# Side chain by side chain: a minibinder for a Desulfovibrio DUF6036 protein

A histidine sits on a helix near the start of the target, a DUF6036 domain-containing protein from Desulfovibrio, offering a ring that can both pack and hydrogen-bond. Around it lie an arginine, phenylalanines and a low stretch of alanine, glycine and valine. The design facing this site was a helical minibinder of 94 residues. All the structures here were models, and every effect on binding was a prediction made from them, with nothing measured.

Target sequence (possibly one domain of the protein): MKIEALRHVIRASAGVTGYKKFLILGSQAILGHCLDKDYDFSFHESMELDIAPIPENEIISDLISGTIGELSPFHQTFGYYADGCDMGTAIFPLGWDQRVSHYIFEEDINVYFPSVEDLALSKYCAGRGKDTEFIKKLWDEDLLDVNTMQKLLSQLPAEKLGAKLGYVKNRVTCDIEAYMKRGKNLGQER

Starting binder: GISSRLRRLINRFFSPEEAREVEELTRRAGLDPEGQQWLAAVAVEAVTFPESFEKMLRAFRQQIRSSMAARGSSAEDEEALERLVELLEELHRR

In silico complex, binder last:
Amino acid sequence: MKIEALRHVIRASAGVTGYKKFLILGSQAILGHCLDKDYDFSFHESMELDIAPIPENEIISDLISGTIGELSPFHQTFGYYADGCDMGTAIFPLGWDQRVSHYIFEEDINVYFPSVEDLALSKYCAGRGKDTEFIKKLWDEDLLDVNTMQKLLSQLPAEKLGAKLGYVKNRVTCDIEAYMKRGKNLGQER
Amino acid sequence: GISSRLRRLINRFFSPEEAREVEELTRRAGLDPEGQQWLAAVAVEAVTFPESFEKMLRAFRQQIRSSMAARGSSAEDEEALERLVELLEELHRR
Repeated sequence: MKIEALRHVIRASAGVTGYKKFLILGSQAILGHCLDKDYDFSFHESMELDIAPIPENEIISDLISGTIGELSPFHQTFGYYADGCDMGTAIFPLGWDQRVSHYIFEEDINVYFPSVEDLALSKYCAGRGKDTEFIKKLWDEDLLDVNTMQKLLSQLPAEKLGAKLGYVKNRVTCDIEAYMKRGKNLGQER
Repeated sequence: GISSRLRRLINRFFSPEEAREVEELTRRAGLDPEGQQWLAAVAVEAVTFPESFEKMLRAFRQQIRSSMAARGSSAEDEEALERLVELLEELHRR
């Protein structure tokens, strides 16, 4: 999804709901990393913007999805769409809300984005096939700070993950180790 | 009838008098559930994104005219559609 499409969906979500505060979730939340940088991160695998009203309200989330969501006239016309969601759809490390980026769109629409590391860890927790491809791209693009990933690993919410906690920690640890070994080999070859 | 989503948007965007007119025109133009989704989408564009409003308005008009042709529309149905378009253009200009 391009930054212009992101801006359009945010404006449309504000128009649909009358809300002025939103949280971006899912894979397109990576665009928060790109908004104030000369960095053209293009991720063409999804045209869906997962967007949550602040404060959370299921009626408002449903209004977004029902008006500008998948298969809507908005989607048919522009080729992208919104999915109205809430925080219950994602598992983040503790303290994630203190690490968000904040941007103002237009004149008064406040939009919040999880940090890249919190986003990556939420994808590890979800563990779907598309999440694995997204995570791999984040590592390949050098977007994840190893020290931050290690710190946040201890902040994964055990109560929410239950039996998955060990599996998620192991996957993250293995990927960190593989990334660090790749970096050593590249540095030695320089 | 008119979906609850469309009524919610109409009541937010239009005055009470205009909202009643939009509801009546929706019935007269024979907008089915899909047509009402198109009306909602174009109304949102009228208030939110001026660069894309004309594109959405063209798509709306085309979609409703196709539906009318399939069911055998009358001149009154087409008049209702054009009045809806006028109200959307007025909303956009605000």

The binder's first helix lay against target Gly15, Val16, Leu63 and Gly66. Its third helix ran from target Pro73 to His8 and Arg11, and its fourth covered target Thr77 and Phe78. Each variant was made from the best design so far, the incumbent, and compared with it.

## 1. D77E

D77E left predicted affinity essentially unchanged. Binder position 77, in helix 5, made no steady contact with the target as either aspartate or glutamate, so a slightly longer acid probably mattered little. Elsewhere, binder Thr48 lost contact with target Gly15 and binder Glu51 lost its salt bridge to target Arg11, at no evident cost. The starting design remained the incumbent.

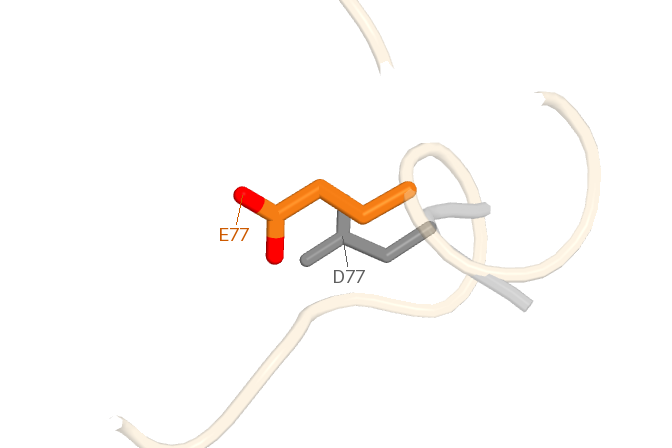
D77E with the old side chain in gray and the new in orange; target residues, blue in these close-ups, are too distant to appear here. Throughout, dashed lines are the polar contacts of just the one model drawn; some don't hold up in repeat predictions, and the text doesn't count them.

## 2. E45L

Predicted affinity decreased sharply with E45L. Binder Glu45, in helix 3, had hydrogen-bonded to target His8 while packing against His8 and Phe78. Leucine touched target Phe74 and Phe78 but left the histidine, and the binder's Arg8 and Ala41 lost their contacts with target Leu63 and Pro73, respectively. Hydrophobic packing apparently could not replace a carboxylate beside His8, and the substitution was dropped.

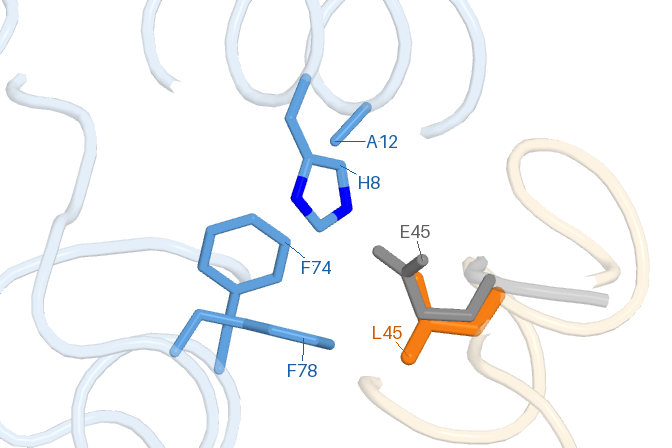
E45L with target His8, Ala12, Phe74 and Phe78.

## 3. M56N

M56N brought a large decrease in predicted affinity. In helix 4, binder Met56 had rested on target Thr77 and Phe78. With asparagine, the complex could not be modelled confidently, leaving no new contacts to interpret. A polar amide may have been poorly suited to this largely nonpolar patch. Methionine stayed.

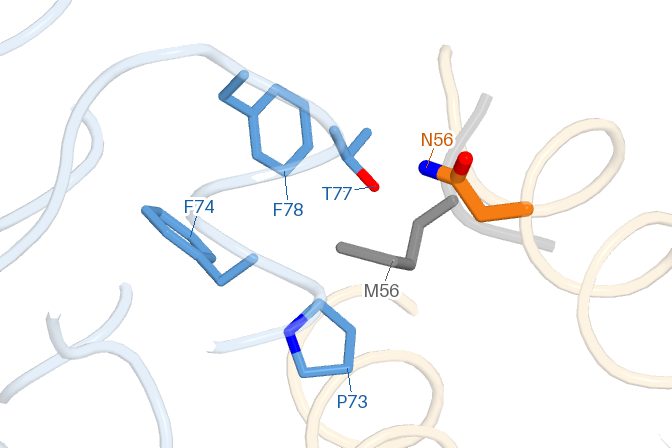
M56N beside target Pro73, Phe74, Thr77 and Phe78.

## 4. E45R

With E45R, predicted affinity decreased steeply. The substitution replaced the binder's acidic partner for target His8 with a longer, positively charged side chain, and no reliable binding arrangement emerged. Reversing the charge near target His8 and Arg11 was plausibly unfavorable. Glu45 was retained.

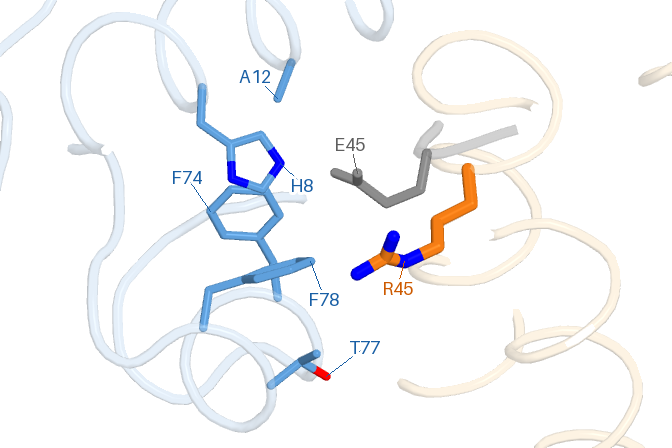
E45R with target His8, Ala12, Phe74, Thr77 and Phe78.

## 5. A41L

A41L decreased predicted affinity by a wide margin. Binder Ala41, in helix 3, had touched target Pro73, and leucine reached Phe74 as well. However, binder Arg8, Thr48 and Glu51 lost their respective contacts with target Leu63, Ala12 and Arg11. The extra bulk may have shifted how the binder sat, trading a local gain for a poorer overall fit. Alanine was kept.

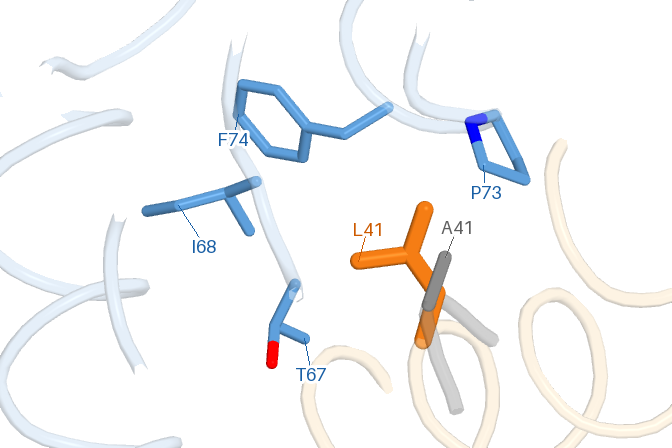
A41L near target Thr67, Ile68, Pro73 and Phe74.

## 6. R12V

A large decrease in predicted affinity followed R12V. From helix 1, binder Arg12 had hydrogen-bonded to the backbone of target Gly15 and Val16. The valine variant gave no trustworthy model of the complex. Valine has neither arginine's reach nor its side-chain hydrogen-bond donors, which likely explained the loss. The incumbent stood.

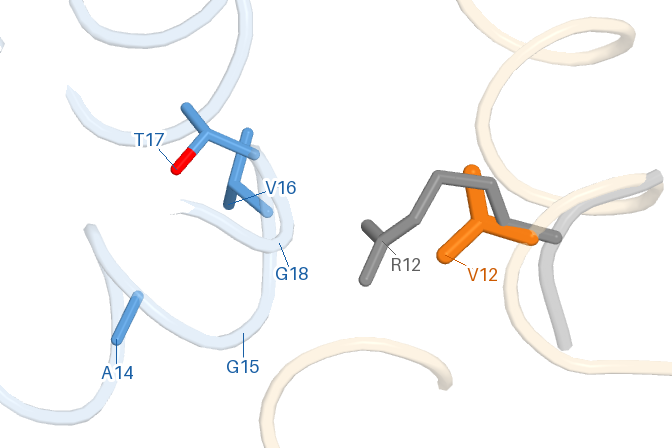
R12V alongside the target stretch from Ala14 to Gly18.

## 7. S52H

Predicted affinity increased with S52H. Binder Ser52, in helix 4, had contacted only target Phe78. Histidine kept that contact and also packed against target His8 and hydrogen-bonded to it, although binder Thr48 slipped away from target Ala12 and Gly15. A larger, polar ring seemed well suited to spanning the two target rings. This variant became the incumbent.

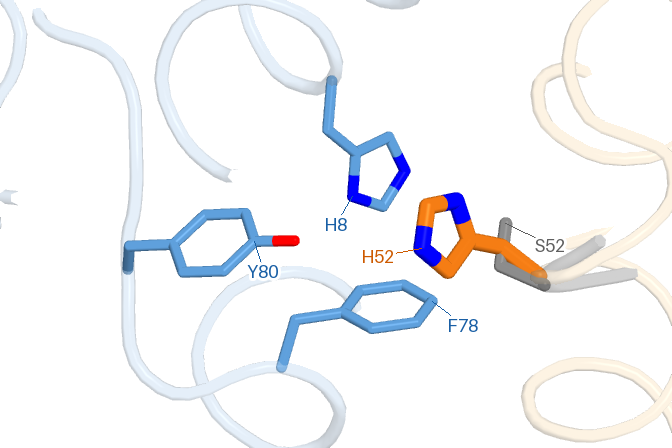
S52H with target His8, Phe78 and Tyr80.

## 8. E45H

On the new incumbent, E45H decreased predicted affinity greatly. Like glutamate, histidine hydrogen-bonded to target His8. It packed against Phe74 and Phe78 but no longer against His8, while binder Arg8 lost target Leu63 and binder Lys55 lost Phe78. A hydrogen bond alone was evidently insufficient, suggesting that glutamate's charge or shape mattered too. The substitution was discarded.

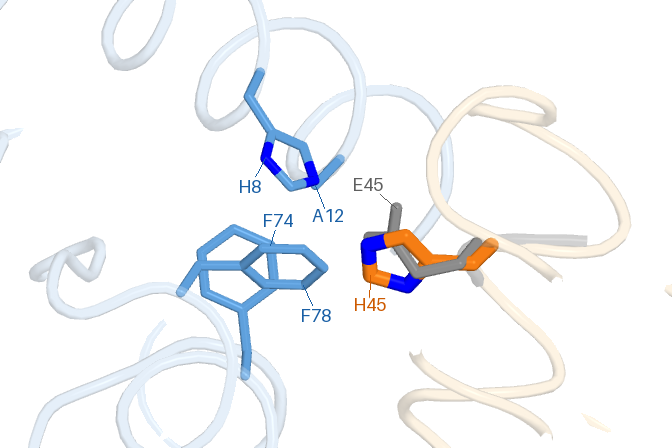
E45H among target His8, Ala12, Phe74 and Phe78.

## 9. T48L

T48L produced a steep decrease in predicted affinity. Binder Thr48, at the end of helix 3, had packed against target Arg11, and leucine added Ala12. Meanwhile, binder Arg12 lost contact with target Thr17, and binder Phe49 with target His8. As at position 41, a bigger side chain may have disturbed a close fit. Threonine remained.

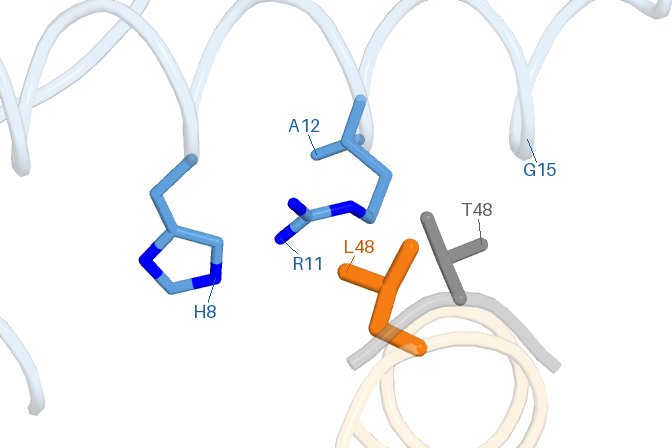
T48L facing target His8, Arg11, Ala12 and Gly15.

## 10. F49D

F49D gave a large increase in predicted affinity. Binder Phe49, in the loop between helices 3 and 4, had packed against target His8, Arg11 and Ala12. Aspartate gave up that packing and formed a salt bridge with Arg11, whose positive charge was apparently better served by an acid than by an aromatic ring. Binder His52 lost its hydrogen bond to target His8, so that bond was not needed for this gain. The new incumbent carried S52H/F49D.

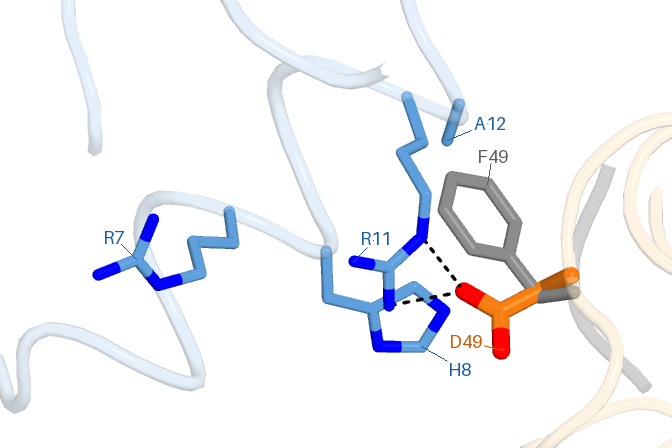
F49D with target Arg7, His8, Arg11 and Ala12.

## 11. E45H

Tried with Asp49 present, E45H again decreased predicted affinity sharply. Histidine preserved the hydrogen bond to target His8 and the contacts with Phe74 and Phe78, but lost glutamate's packing against His8. Binder Val44 moved from target Ala12 to Gly15, and binder Thr48 left target Arg11. The nearby acid at position 49 did not appear to make Glu45 replaceable, and the incumbent held.

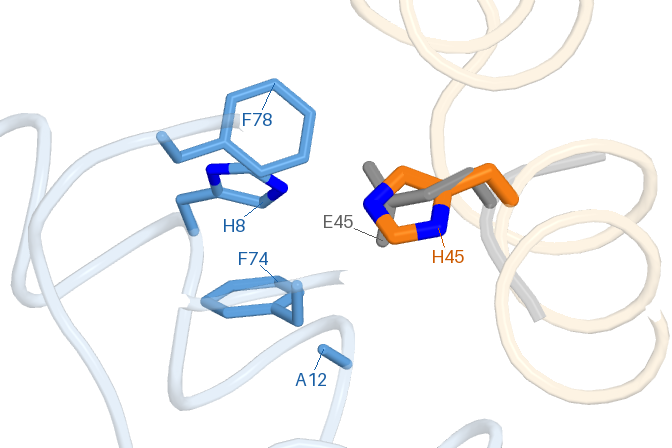
E45H in the Asp49 background, with target His8, Ala12, Phe74 and Phe78.

## 12. M56A

Predicted affinity held roughly steady with M56A. Binder Met56 had been packing against target Pro73, Thr77 and Phe78, whereas alanine only grazed the last two. Binder Trp38 gained a contact with target Gln76. Methionine's bulk thus looked dispensable, and asparagine's earlier penalty may have come from its polarity, though it was tested in a different background. With no gain to carry forward, Met56 stayed.

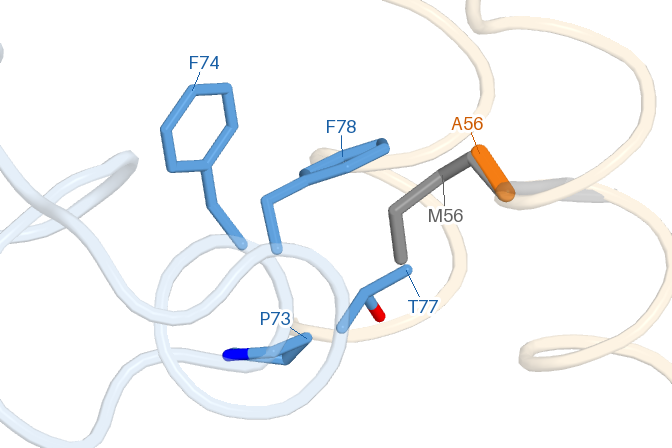
M56A beside target Pro73, Phe74, Thr77 and Phe78.

## 13. A59V

A59V decreased predicted affinity. At binder position 59, in helix 4, both alanine and valine merely brushed target Thr77. Binder Lys55 lost target Phe78, while binder Trp38 picked up target Gln76. These contacts offered no clear explanation, although valine's branched side chain is generally less comfortable in a helix. Alanine was retained.

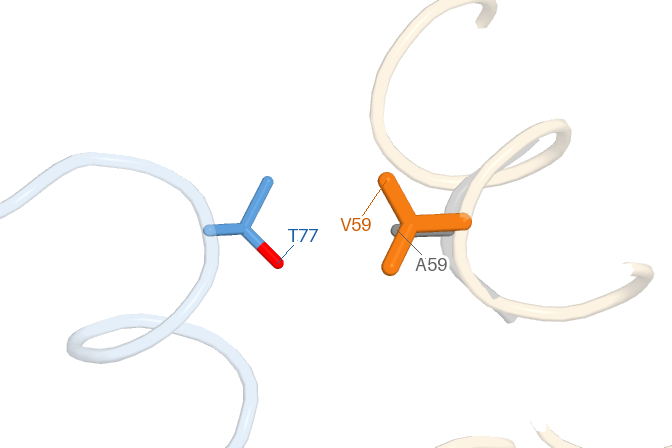
A59V next to target Thr77.

## 14. R5A

R5A made little difference to predicted affinity. Binder Arg5, early in helix 1, had lain against target Leu63 and Gly66, and alanine kept only a faint contact with Leu63. That packing presumably contributed little. The incumbent kept its arginine.

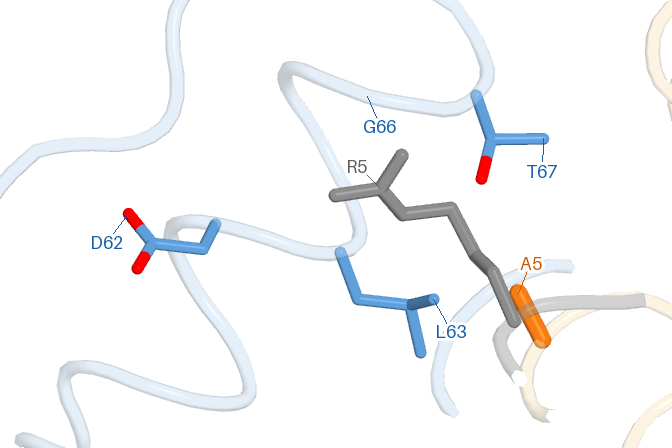
R5A with target Asp62, Leu63, Gly66 and Thr67.

## 15. R12K

Predicted affinity decreased with R12K. Binder Arg12 had hydrogen-bonded to the backbone of target Gly15 and Val16 and packed against Thr17. Lysine only skimmed the stretch from Gly15 to Gly18, while binder Trp38 gained target Gln76. Since the positive charge was preserved, the loss pointed to arginine's guanidinium group, which can donate hydrogen bonds to neighboring backbone carbonyls at once. Arg12 stayed.

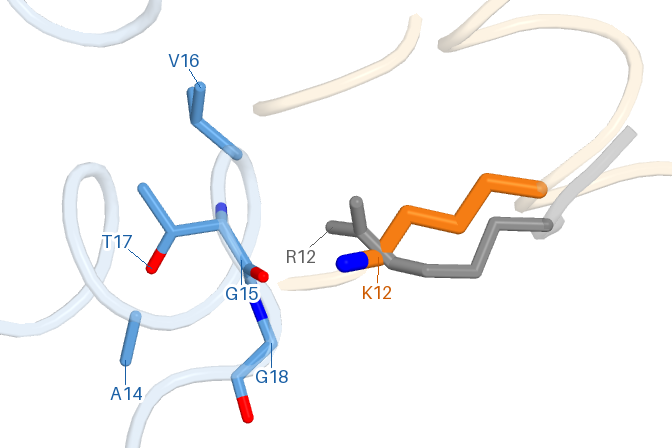
R12K alongside target Ala14, Gly15, Val16, Thr17 and Gly18.

## The resulting design

The best design overall carried S52H/F49D. Its interface was modelled with confidence, and its predicted affinity was far higher than that of the starting binder.

Final binder: GISSRLRRLINRFFSPEEAREVEELTRRAGLDPEGQQWLAAVAVEAVTDPEHFEKMLRAFRQQIRSSMAARGSSAEDEEALERLVELLEELHRR

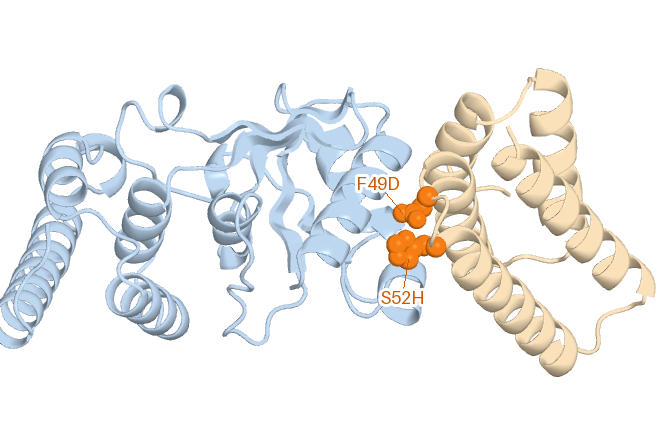
The final complex, with the target in pale blue, the binder in pale orange and the substituted side chains, Asp49 and His52, as orange spheres.

## What this target wants

The predictions favored a binder organized around target His8, Arg11 and Phe78. That meant glutamate at binder position 45 to hydrogen-bond with His8, aspartate at 49 to pair with Arg11, and histidine at 52 to pack against His8 and Phe78. They also favored arginine at binder position 12, reaching the backbone of target Gly15 and Val16.

Small side chains were preferred at binder positions 41, 48 and 59, while positions 5 and 56 tolerated alanine and position 77 accepted either acid. The substitutions to avoid, by these predictions, were leucine, arginine or histidine at 45, valine or lysine at 12, leucine at 41 or 48, asparagine at 56 and valine at 59. In these models, matching the target's charges and hydrogen-bonding groups served better than adding hydrophobic bulk.